# Side-chain replacements in a nanobody against a cupin barrel protein

The surface this nanobody covers is an edge of the cupin 2 conserved barrel domain-containing protein from Rhodospirillales. It consists of several strands and their adjoining loops, with charged side chains lying beside a hydrophobic patch. The structures and outcomes described here all come from computation, and none is an experimental measurement.

Target sequence: MSVQAYHQSLETKGYDAPVEKTWTPHRLNDTHTHDVDLYLYILDGEMTVSGPGYSTVCRPGDTIEVPGSQDHVEQVGDQGVRFLVATRPAGA

Starting nanobody: QVQLVESGGGLVQSGDSLRLSCTASGRISGGYDLGWYRQAPGKRRELVADILIGGSIYYADSVKGRFTISRDNTKDTVYLQMNSLKPEDTAVYYCNAEYPRKWLFYWGKGTQVTVSS

Backbone model:
């Protein structure tokens, strides 16, 4: 997906304006939840997002939505990760 | 709602040490992942180190072994001990706080570190 398509989809999906984040190589955000739904777009590097019954490797151009209150793990790859993240109220 | 103020930057020589501090004006203990980023002129802001709520610590490869991140939750303060400084460490250093439950991020205004050869 292009970054322009990601931005265009935010309003349709009800997400707020995204912010850009970078995380360190090998960072592990062990099993946790959020009070919000997340919509990520990978700009650079790699991150694996895992939850009940899935494990997805996200590379540049990939997107992933993570529902609020769902247990998940984020594992950053060896080169770190730079990404956009937008949120919306959980259960939307 | 959370304001972060960095201190401890300055002009030093190659091989010197500096210790940066970042103090929150609001309460951050127990709820925030904390980190340091840096930005050199003409470059993208890059991460330096993270210290997570649970105590896990991560470094960029370029600083591993030279820099140490730590936190004192009783003072709402995060530190960056920078040893064996090199000219390529010259940058504005920014404190970052992440609130994972709400997915919120806060940034300080930055402190300049300049390392001369």
């Amino acid at each position: 997906m292009s970054v322009q398509a990601y931005h265009q989809s935010l309003e349709t999906k009800g997400y707020d304006a995204p912010v850009e984040k970078t995380w360190t190589p090998h960072r592990l955000n062990d099993t946790h939840t959020h009070d919000v739904d997340l919509y990520l777009y990978i700009l650079d590097g790699e991150m694996t997002v895992s939850g009940p019954g899935y494990s997805t490797v996200c590379r540049p151009g990939d997107t992933i939505e993570v529902p609020g209150s769902q247990d998940h793990v984020e594992q950053v790859g060896d080169q770190g990760v730079r990404f956009l993240v937008a949120t919306r109220p959980a259960g939307a | 709602q959370v304001q972060l103020v960095e201190s401890g930057g300055g002009l030093v020589q190659s091989g010197d040490s500096l210790r940066l501090s970042c103090t929150a004006s609001g309460r951050i203990s127990g709820g925030y992942d904390l980190g340091w980023y840096r930005q050199a002129p003409g470059k993208r802001r890059e991460l330096v180190a993270d210290i997570l709520i649970g105590g896990s610590i991560y470094y960029a490869d370029s600083v591993k072994g030279r820099f140490t991140i730590s936190r004192d939750n009783t003072k709402d303060t995060v530190y960056l001990q920078m040893n064996s400084l090199k000219p390529e460490d010259t940058a504005v250093y920014y404190c970052n706080a992440e609130y994972p439950r709400k997915w919120l991020f806060y940034w300080g205004k930055g402190t300049q570190v300049t390392v001369s050869s």

Numbering runs sequentially along each chain and follows no antibody scheme. Every replacement is in the binder, and each round is compared with the reference, meaning the best design up to that point.

## Round 1: Tyr58Glu and Arg101Lys

The variant with Tyr58Glu and Arg101Lys is predicted to bind much less strongly than the reference, and both are dropped. In CDR2, Tyr58 lies against target Thr24, His26 and Arg27 and hydrogen-bonds to the backbone of target Leu28. In CDR3, Arg101 holds target Asp35 through packing, a salt bridge and a backbone hydrogen bond.

The variant has no reliable modelled placement. Lysine keeps the positive charge, whereas glutamate gives up the whole ring, so position 58 is the likelier culprit, though this pair cannot establish that.

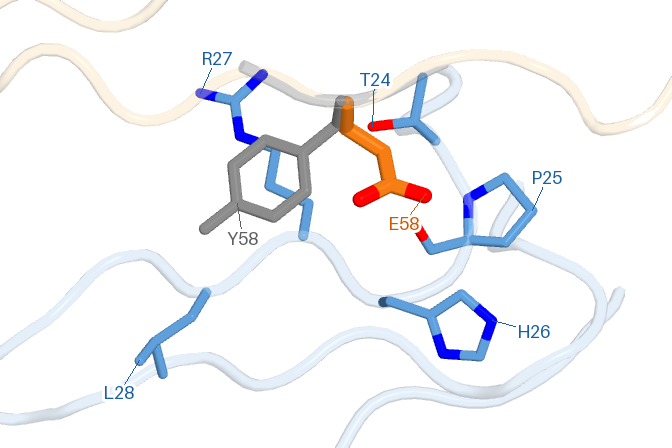
Tyr58Glu laid onto the earlier pose near target Thr24, His26, Arg27 and Leu28, with the old side chain gray, the new one orange and target residues blue. Throughout, dashed lines are the polar contacts of just the one model drawn; only those that persist from model to model count as bonds in the text.

## Round 2: Tyr58Arg

Upon Tyr58Arg, the complex is expected to form far less readily, so tyrosine stays. Again no trustworthy pose emerges. Arginine is long and can donate hydrogen bonds, but it lacks the broad aromatic face and would bring positive charge near target Arg27. Since both charges fare badly here, loss of the ring is a plausible common cause.

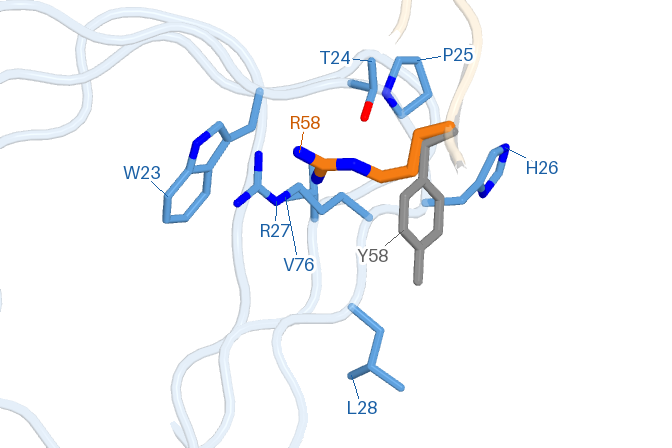
Tyr58Arg laid onto the earlier pose, with target Trp23 through Leu28 and Val76.

## Round 3: Lys102Thr

Carrying Lys102Thr, the binder is predicted to attach about as firmly as before, and the reference is unchanged. Lys102 in CDR3 forms a salt bridge with target Asp35, while the short, neutral threonine only grazes target Asp35, Val36 and Thr87. That bridge appears dispensable, perhaps because binder Arg101 already pairs with the same aspartate.

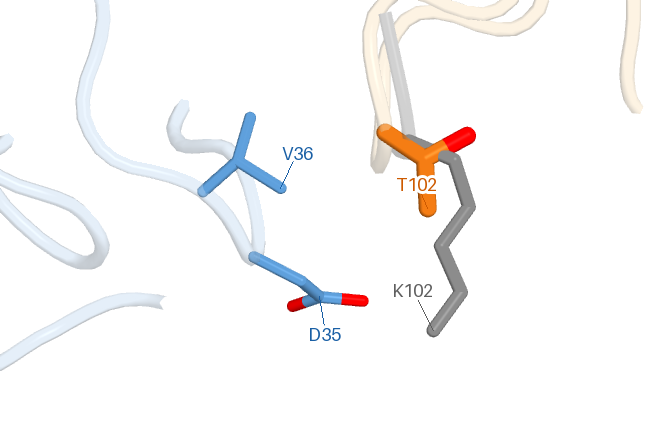
Lys102Thr beside target Asp35 and Val36.

## Round 4: Asp50Gln and Tyr59Asn

With Asp50Gln and Tyr59Asn, both in CDR2, computed binding is much weaker, and neither is kept. Asp50 hydrogen-bonds to target Thr24 and forms a salt bridge with target Arg27, while Tyr59 merely brushes target Thr24 and Pro25.

The variant cannot be placed with confidence. Glutamine removes the charge that complements the arginine, and asparagine removes a ring that may support CDR2. Either could contribute.

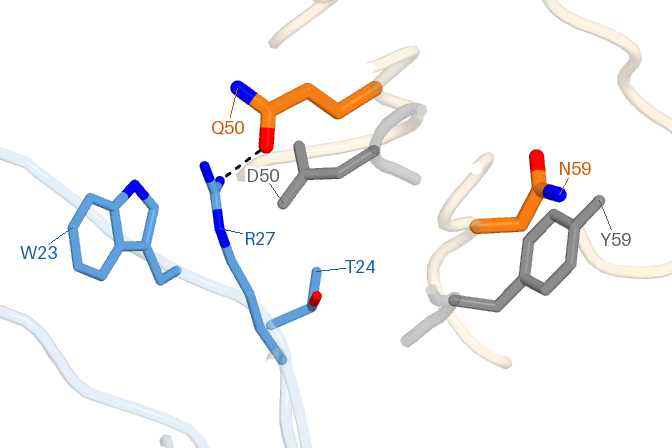
Asp50Gln and Tyr59Asn, with target Trp23, Thr24 and Arg27.

## Round 5: Asn96Arg

Upon Asn96Arg, the complex is predicted to form much less readily, and asparagine is retained. Asn96, at the base of CDR3, hydrogen-bonds to target Lys21, and the variant has no dependable pose. Arginine probably suits this spot poorly because it replaces a compact hydrogen-bond acceptor with a bulky positive group facing another positive group.

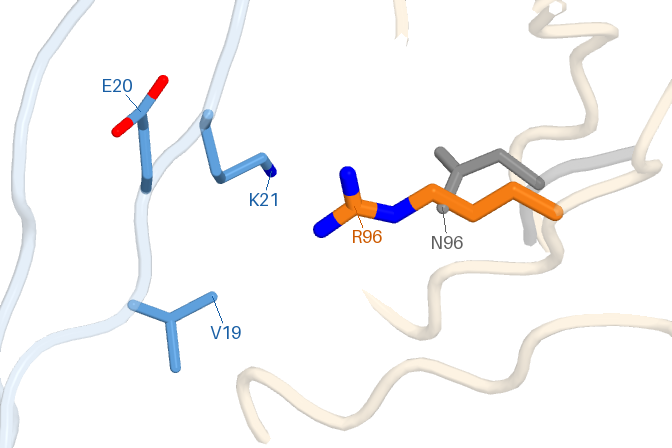
Asn96Arg near target Val19, Glu20 and Lys21.

## Round 6: Asp50Ile and Phe105His

Carrying Asp50Ile and Phe105His, the binder is expected to attach less firmly, so the pair is set aside. Isoleucine cannot make the polar bonds of Asp50 to target Thr24 and Arg27. Phe105 in CDR3 rests on target Val19, Lys21 and Val85, a largely greasy surface that may suit the smaller, more polar histidine less well. The variant's placement is uncertain, and the two effects cannot be separated.

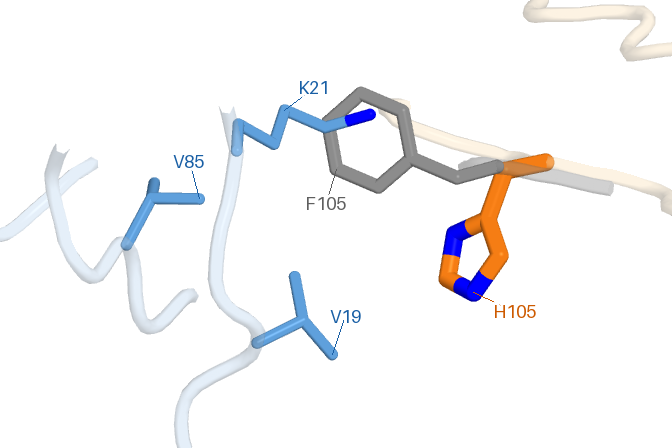
Phe105His with target Val19, Lys21 and Val85.

## Round 7: Pro100Leu

The Pro100Leu variant is predicted to bind more strongly and becomes the reference. Pro100 in CDR3 makes only glancing contact with target His34, whereas leucine packs against target Trp23. The gain may come from added hydrophobic contact, from freeing the backbone of proline's ring, or from both.

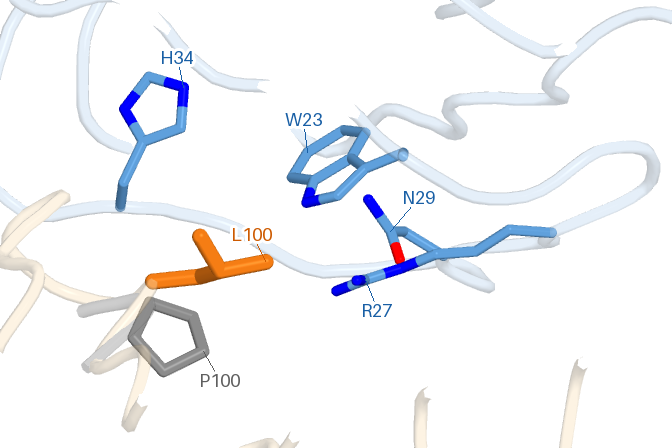
Pro100Leu among target Trp23, Arg27, Asn29 and His34.

## Round 8: Asp50Tyr and Trp103Val

Upon Asp50Tyr and Trp103Val, the modelled complex forms less readily, and both are discarded. In the reference, Trp103 of CDR3 covers a patch made of target Trp23, His34, Leu38, Phe83 and Val85.

The variant sits in a different pose. Val103 meets target Val19 instead, and Tyr50 has no consistent partner, losing the aspartate's bonds to target Thr24 and Arg27. Valine may be too short for the patch, but a polar anchor disappears at the same time, so the blame cannot be assigned.

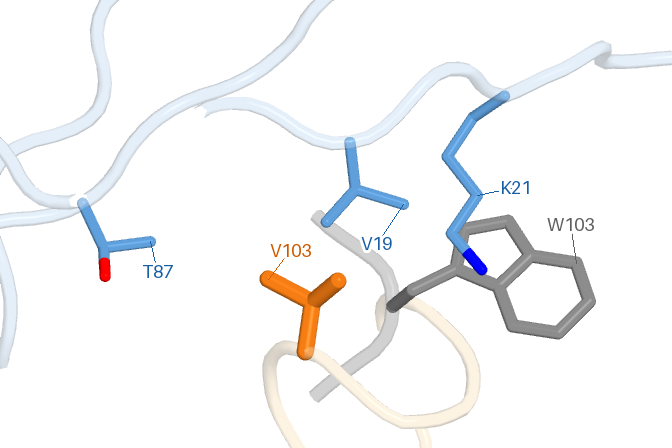
Trp103Val with the old binder laid onto the new pose, showing target Val19, Lys21 and Thr87.

## Round 9: Asp50Ser

Carrying Asp50Ser alone, the binder is predicted to attach far less firmly, so aspartate stays. No convincing pose is found. Serine is small and can hydrogen-bond, so crowding is an unlikely explanation. What it cannot supply is a carboxylate, which suggests that pairing with target Arg27 while also reaching target Thr24 is what matters.

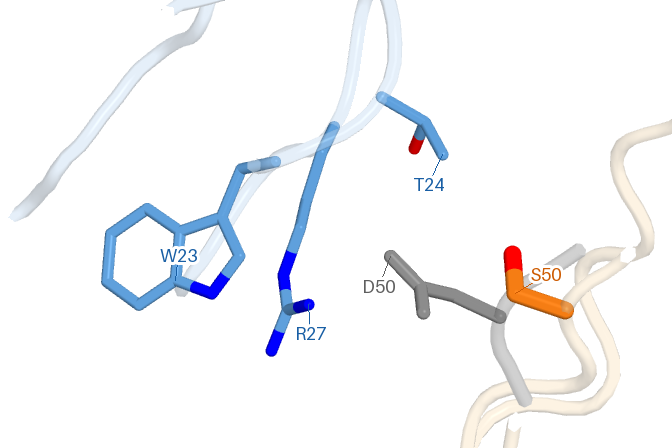
Asp50Ser near target Trp23, Thr24 and Arg27.

## Round 10: Tyr58Ile and Lys102Arg

The variant with Tyr58Ile and Lys102Arg has much weaker predicted binding, and neither is carried forward. Ile58 still touches target Thr24 and Arg27, but loses the contact with target His26 and the hydrogen bond to target Leu28. Arg102 lies against target Asp35 without the lysine's salt bridge.

The binder's framework loosens too: Tyr37 loses its hydrogen bond to the backbone of target Thr22, Leu47 leaves that residue, and Arg44 no longer packs against target Arg82. Rounds 2 and 3 make position 58 the stronger suspect, although Arg102 is not tested alone.

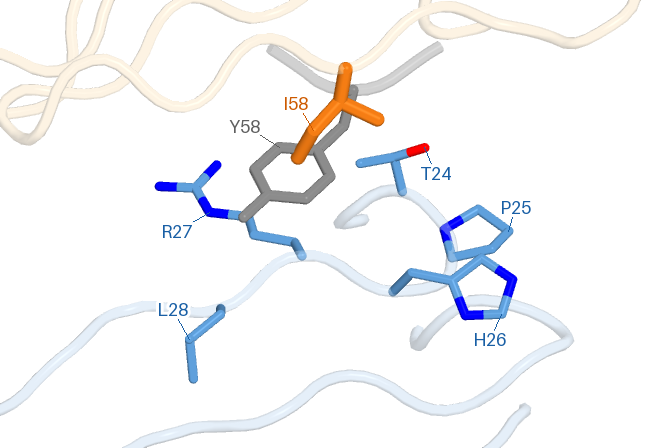
Tyr58Ile beside target Thr24, Pro25, His26, Arg27 and Leu28.

## Round 11: Phe105Met

Upon Phe105Met, the complex is expected to form far less readily, and phenylalanine remains. In this reference Phe105 lies on target Val19 and Lys21, while methionine keeps only the lysine contact.

Elsewhere, binder Tyr37 loses its hydrogen bond to target Lys21, and binder Leu47 leaves target Thr22 and Trp23. New contacts, from binder Tyr58 to target Pro25 and from binder Leu100 to target Asn29 and His32, do not compensate. A rigid, hydrophobic ring may seat this end of the interface better than a flexible chain.

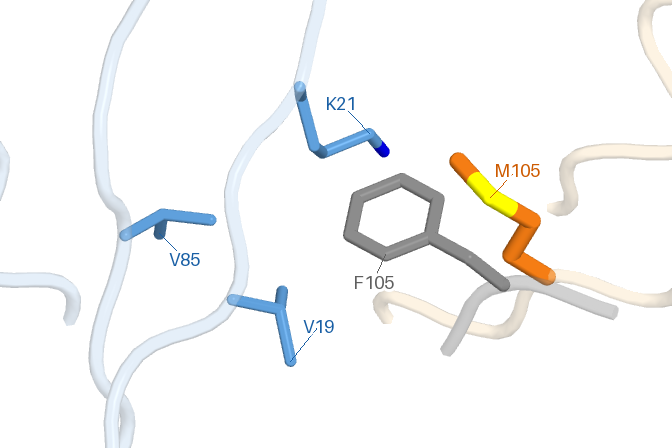
Phe105Met with target Val19, Lys21 and Val85.

## Round 12: Tyr59Phe

Carrying Tyr59Phe, the binder is predicted to attach more firmly, and this variant becomes the reference. The replacement removes a hydroxyl from CDR2 and keeps the ring. Both residues only skim target Thr24 and Pro25, so the contacts do not explain the gain.

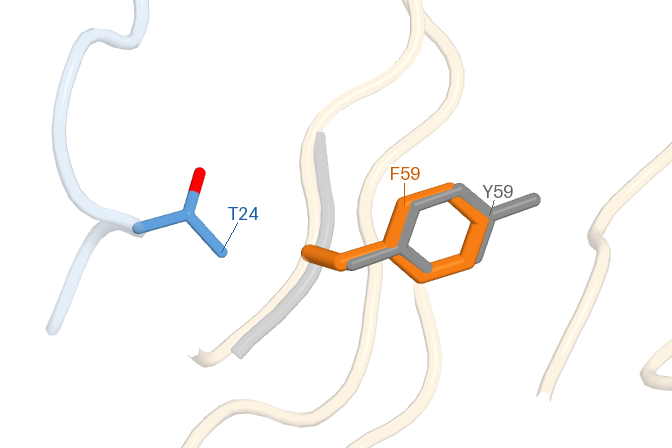
Tyr59Phe near target Thr24.

## Round 13: Ile57Thr and Arg101Lys

The variant with Ile57Thr and Arg101Lys shows stronger computed binding, and both enter the reference. Position 57 in CDR2 has no lasting target contact before or after. Lys101 preserves the arginine's packing, salt bridge and backbone hydrogen bond with target Asp35, and adds a hydrogen bond to target Thr33.

That bond could help, but so could an indirect effect of the more polar Thr57. Lysine is at least tolerated here, which supports suspecting Tyr58Glu in round 1.

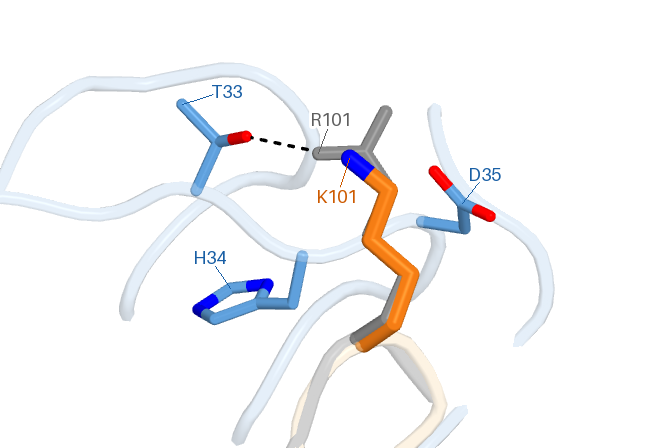
Arg101Lys with target Thr33, His34 and Asp35.

## Round 14: Leu100Ile and Trp103Met

Upon Leu100Ile and Trp103Met, the complex is predicted to form more readily, and both are carried forward. Position 100 exchanges packing on target Trp23 for a backbone hydrogen bond to target His34. Met103 keeps the tryptophan's contacts with target Trp23, His34, Leu38 and Val85, but gives up those with target Val36, Leu40 and Phe83.

Binder Arg44 gains a salt bridge to target Glu20 and binder Trp107 now packs against target Lys21, while binder Lys101 loses its salt bridge to target Asp35. A slimmer side chain that still reaches the hydrophobic patch may let the nanobody settle better, though the credit belongs to the pair.

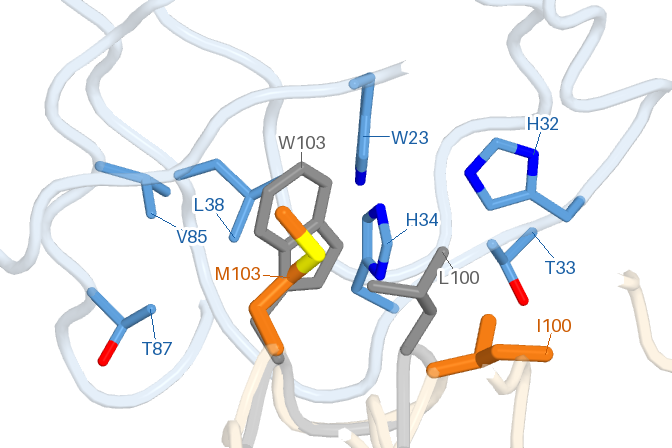
Trp103Met and Leu100Ile with target Trp23, His32, Thr33, His34, Leu38, Val85 and Thr87.

## Round 15: Asp50Leu

Carrying Asp50Leu, the binder is expected to attach much less firmly, and the replacement is dropped. Asp50 now hydrogen-bonds to both the side chain and backbone of target Thr24, besides pairing with target Arg27. Leucine, similar in shape but nonpolar, only rests against the arginine.

Binder Tyr37 and Leu47 lose contacts with target Thr22, and binder Arg44 loses its bridge to target Glu20. Binder Ile100 gains packing on target Trp23 and Asn29, and binder Lys101 regains its salt bridge, but these fall short. As with serine, the missing carboxylate is the likely cause.

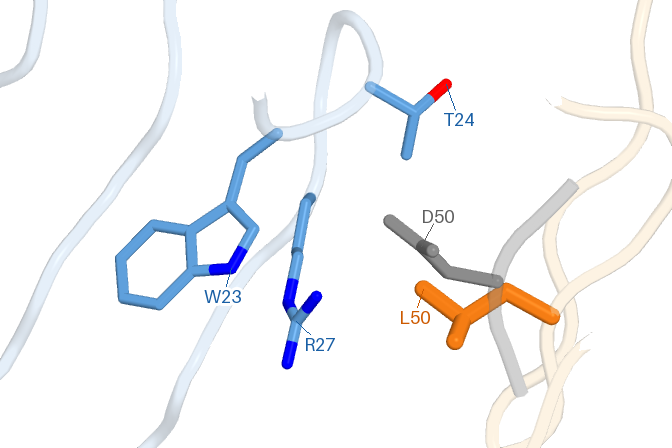
Asp50Leu near target Trp23, Thr24 and Arg27.

## Round 16: Ile100Val

The Ile100Val variant is predicted to bind about as strongly as the reference, which keeps isoleucine. Both residues make the same backbone hydrogen bond to target His34, so the extra carbon seems to matter little in this setting.

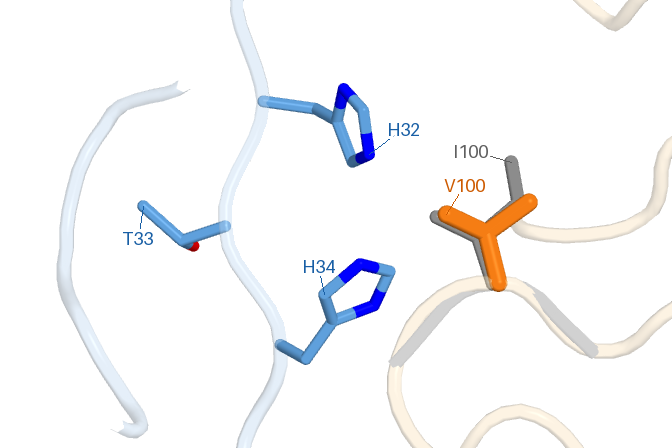
Ile100Val beside target His32, Thr33 and His34.

## The resulting design

The best design is the one from round 14. Relative to the start it carries Ile57Thr, Tyr59Phe, Pro100Ile, Arg101Lys and Trp103Met. Its predicted binding is far better, and its interface is modelled with confidence.

Final nanobody: QVQLVESGGGLVQSGDSLRLSCTASGRISGGYDLGWYRQAPGKRRELVADILIGGSTYFADSVKGRFTISRDNTKDTVYLQMNSLKPEDTAVYYCNAEYIKKMLFYWGKGTQVTVSS

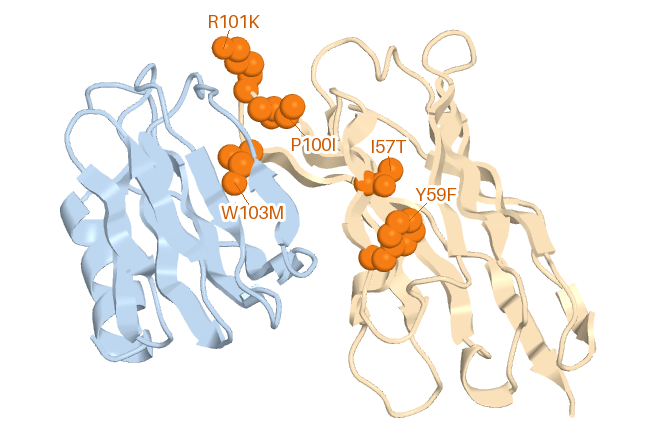
The whole final complex, with the target pale blue, the binder pale orange and side chains that differ from the start as orange spheres.

## What this target wants from a binder

The predictions favor acidic and polar partners for target Lys21 and Arg27. Binder Asp50 is the clearest case, since every variant that replaces it fares worse. Binder Asp33 and Glu98 also pair with the arginine, and Glu98, Asn96 and Tyr37 engage the lysine. Of these, only Asn96 is varied, so the others rest on modelled contacts alone, as does the packing of binder Leu47 on target Thr22 through Thr24.

Rings are favored on either flank: binder Tyr58 across target Thr24 to Leu28, and binder Phe105 over target Val19 and Lys21. Between them, position 103 appears to need a hydrophobic side chain long enough to reach target Trp23, Leu38 and Val85, with methionine serving alongside Ile100. Position 100 does better with a branched aliphatic residue than with proline. Lys101 suits the target's Thr33 to Asp35 loop, while position 102 can do without its charge. Phe59 and Thr57 are retained without a clear contact-based explanation.

The predictions argue against removing the carboxylate at 50, replacing the rings at 58 or 105, or placing arginine at 96 opposite the target's lysine.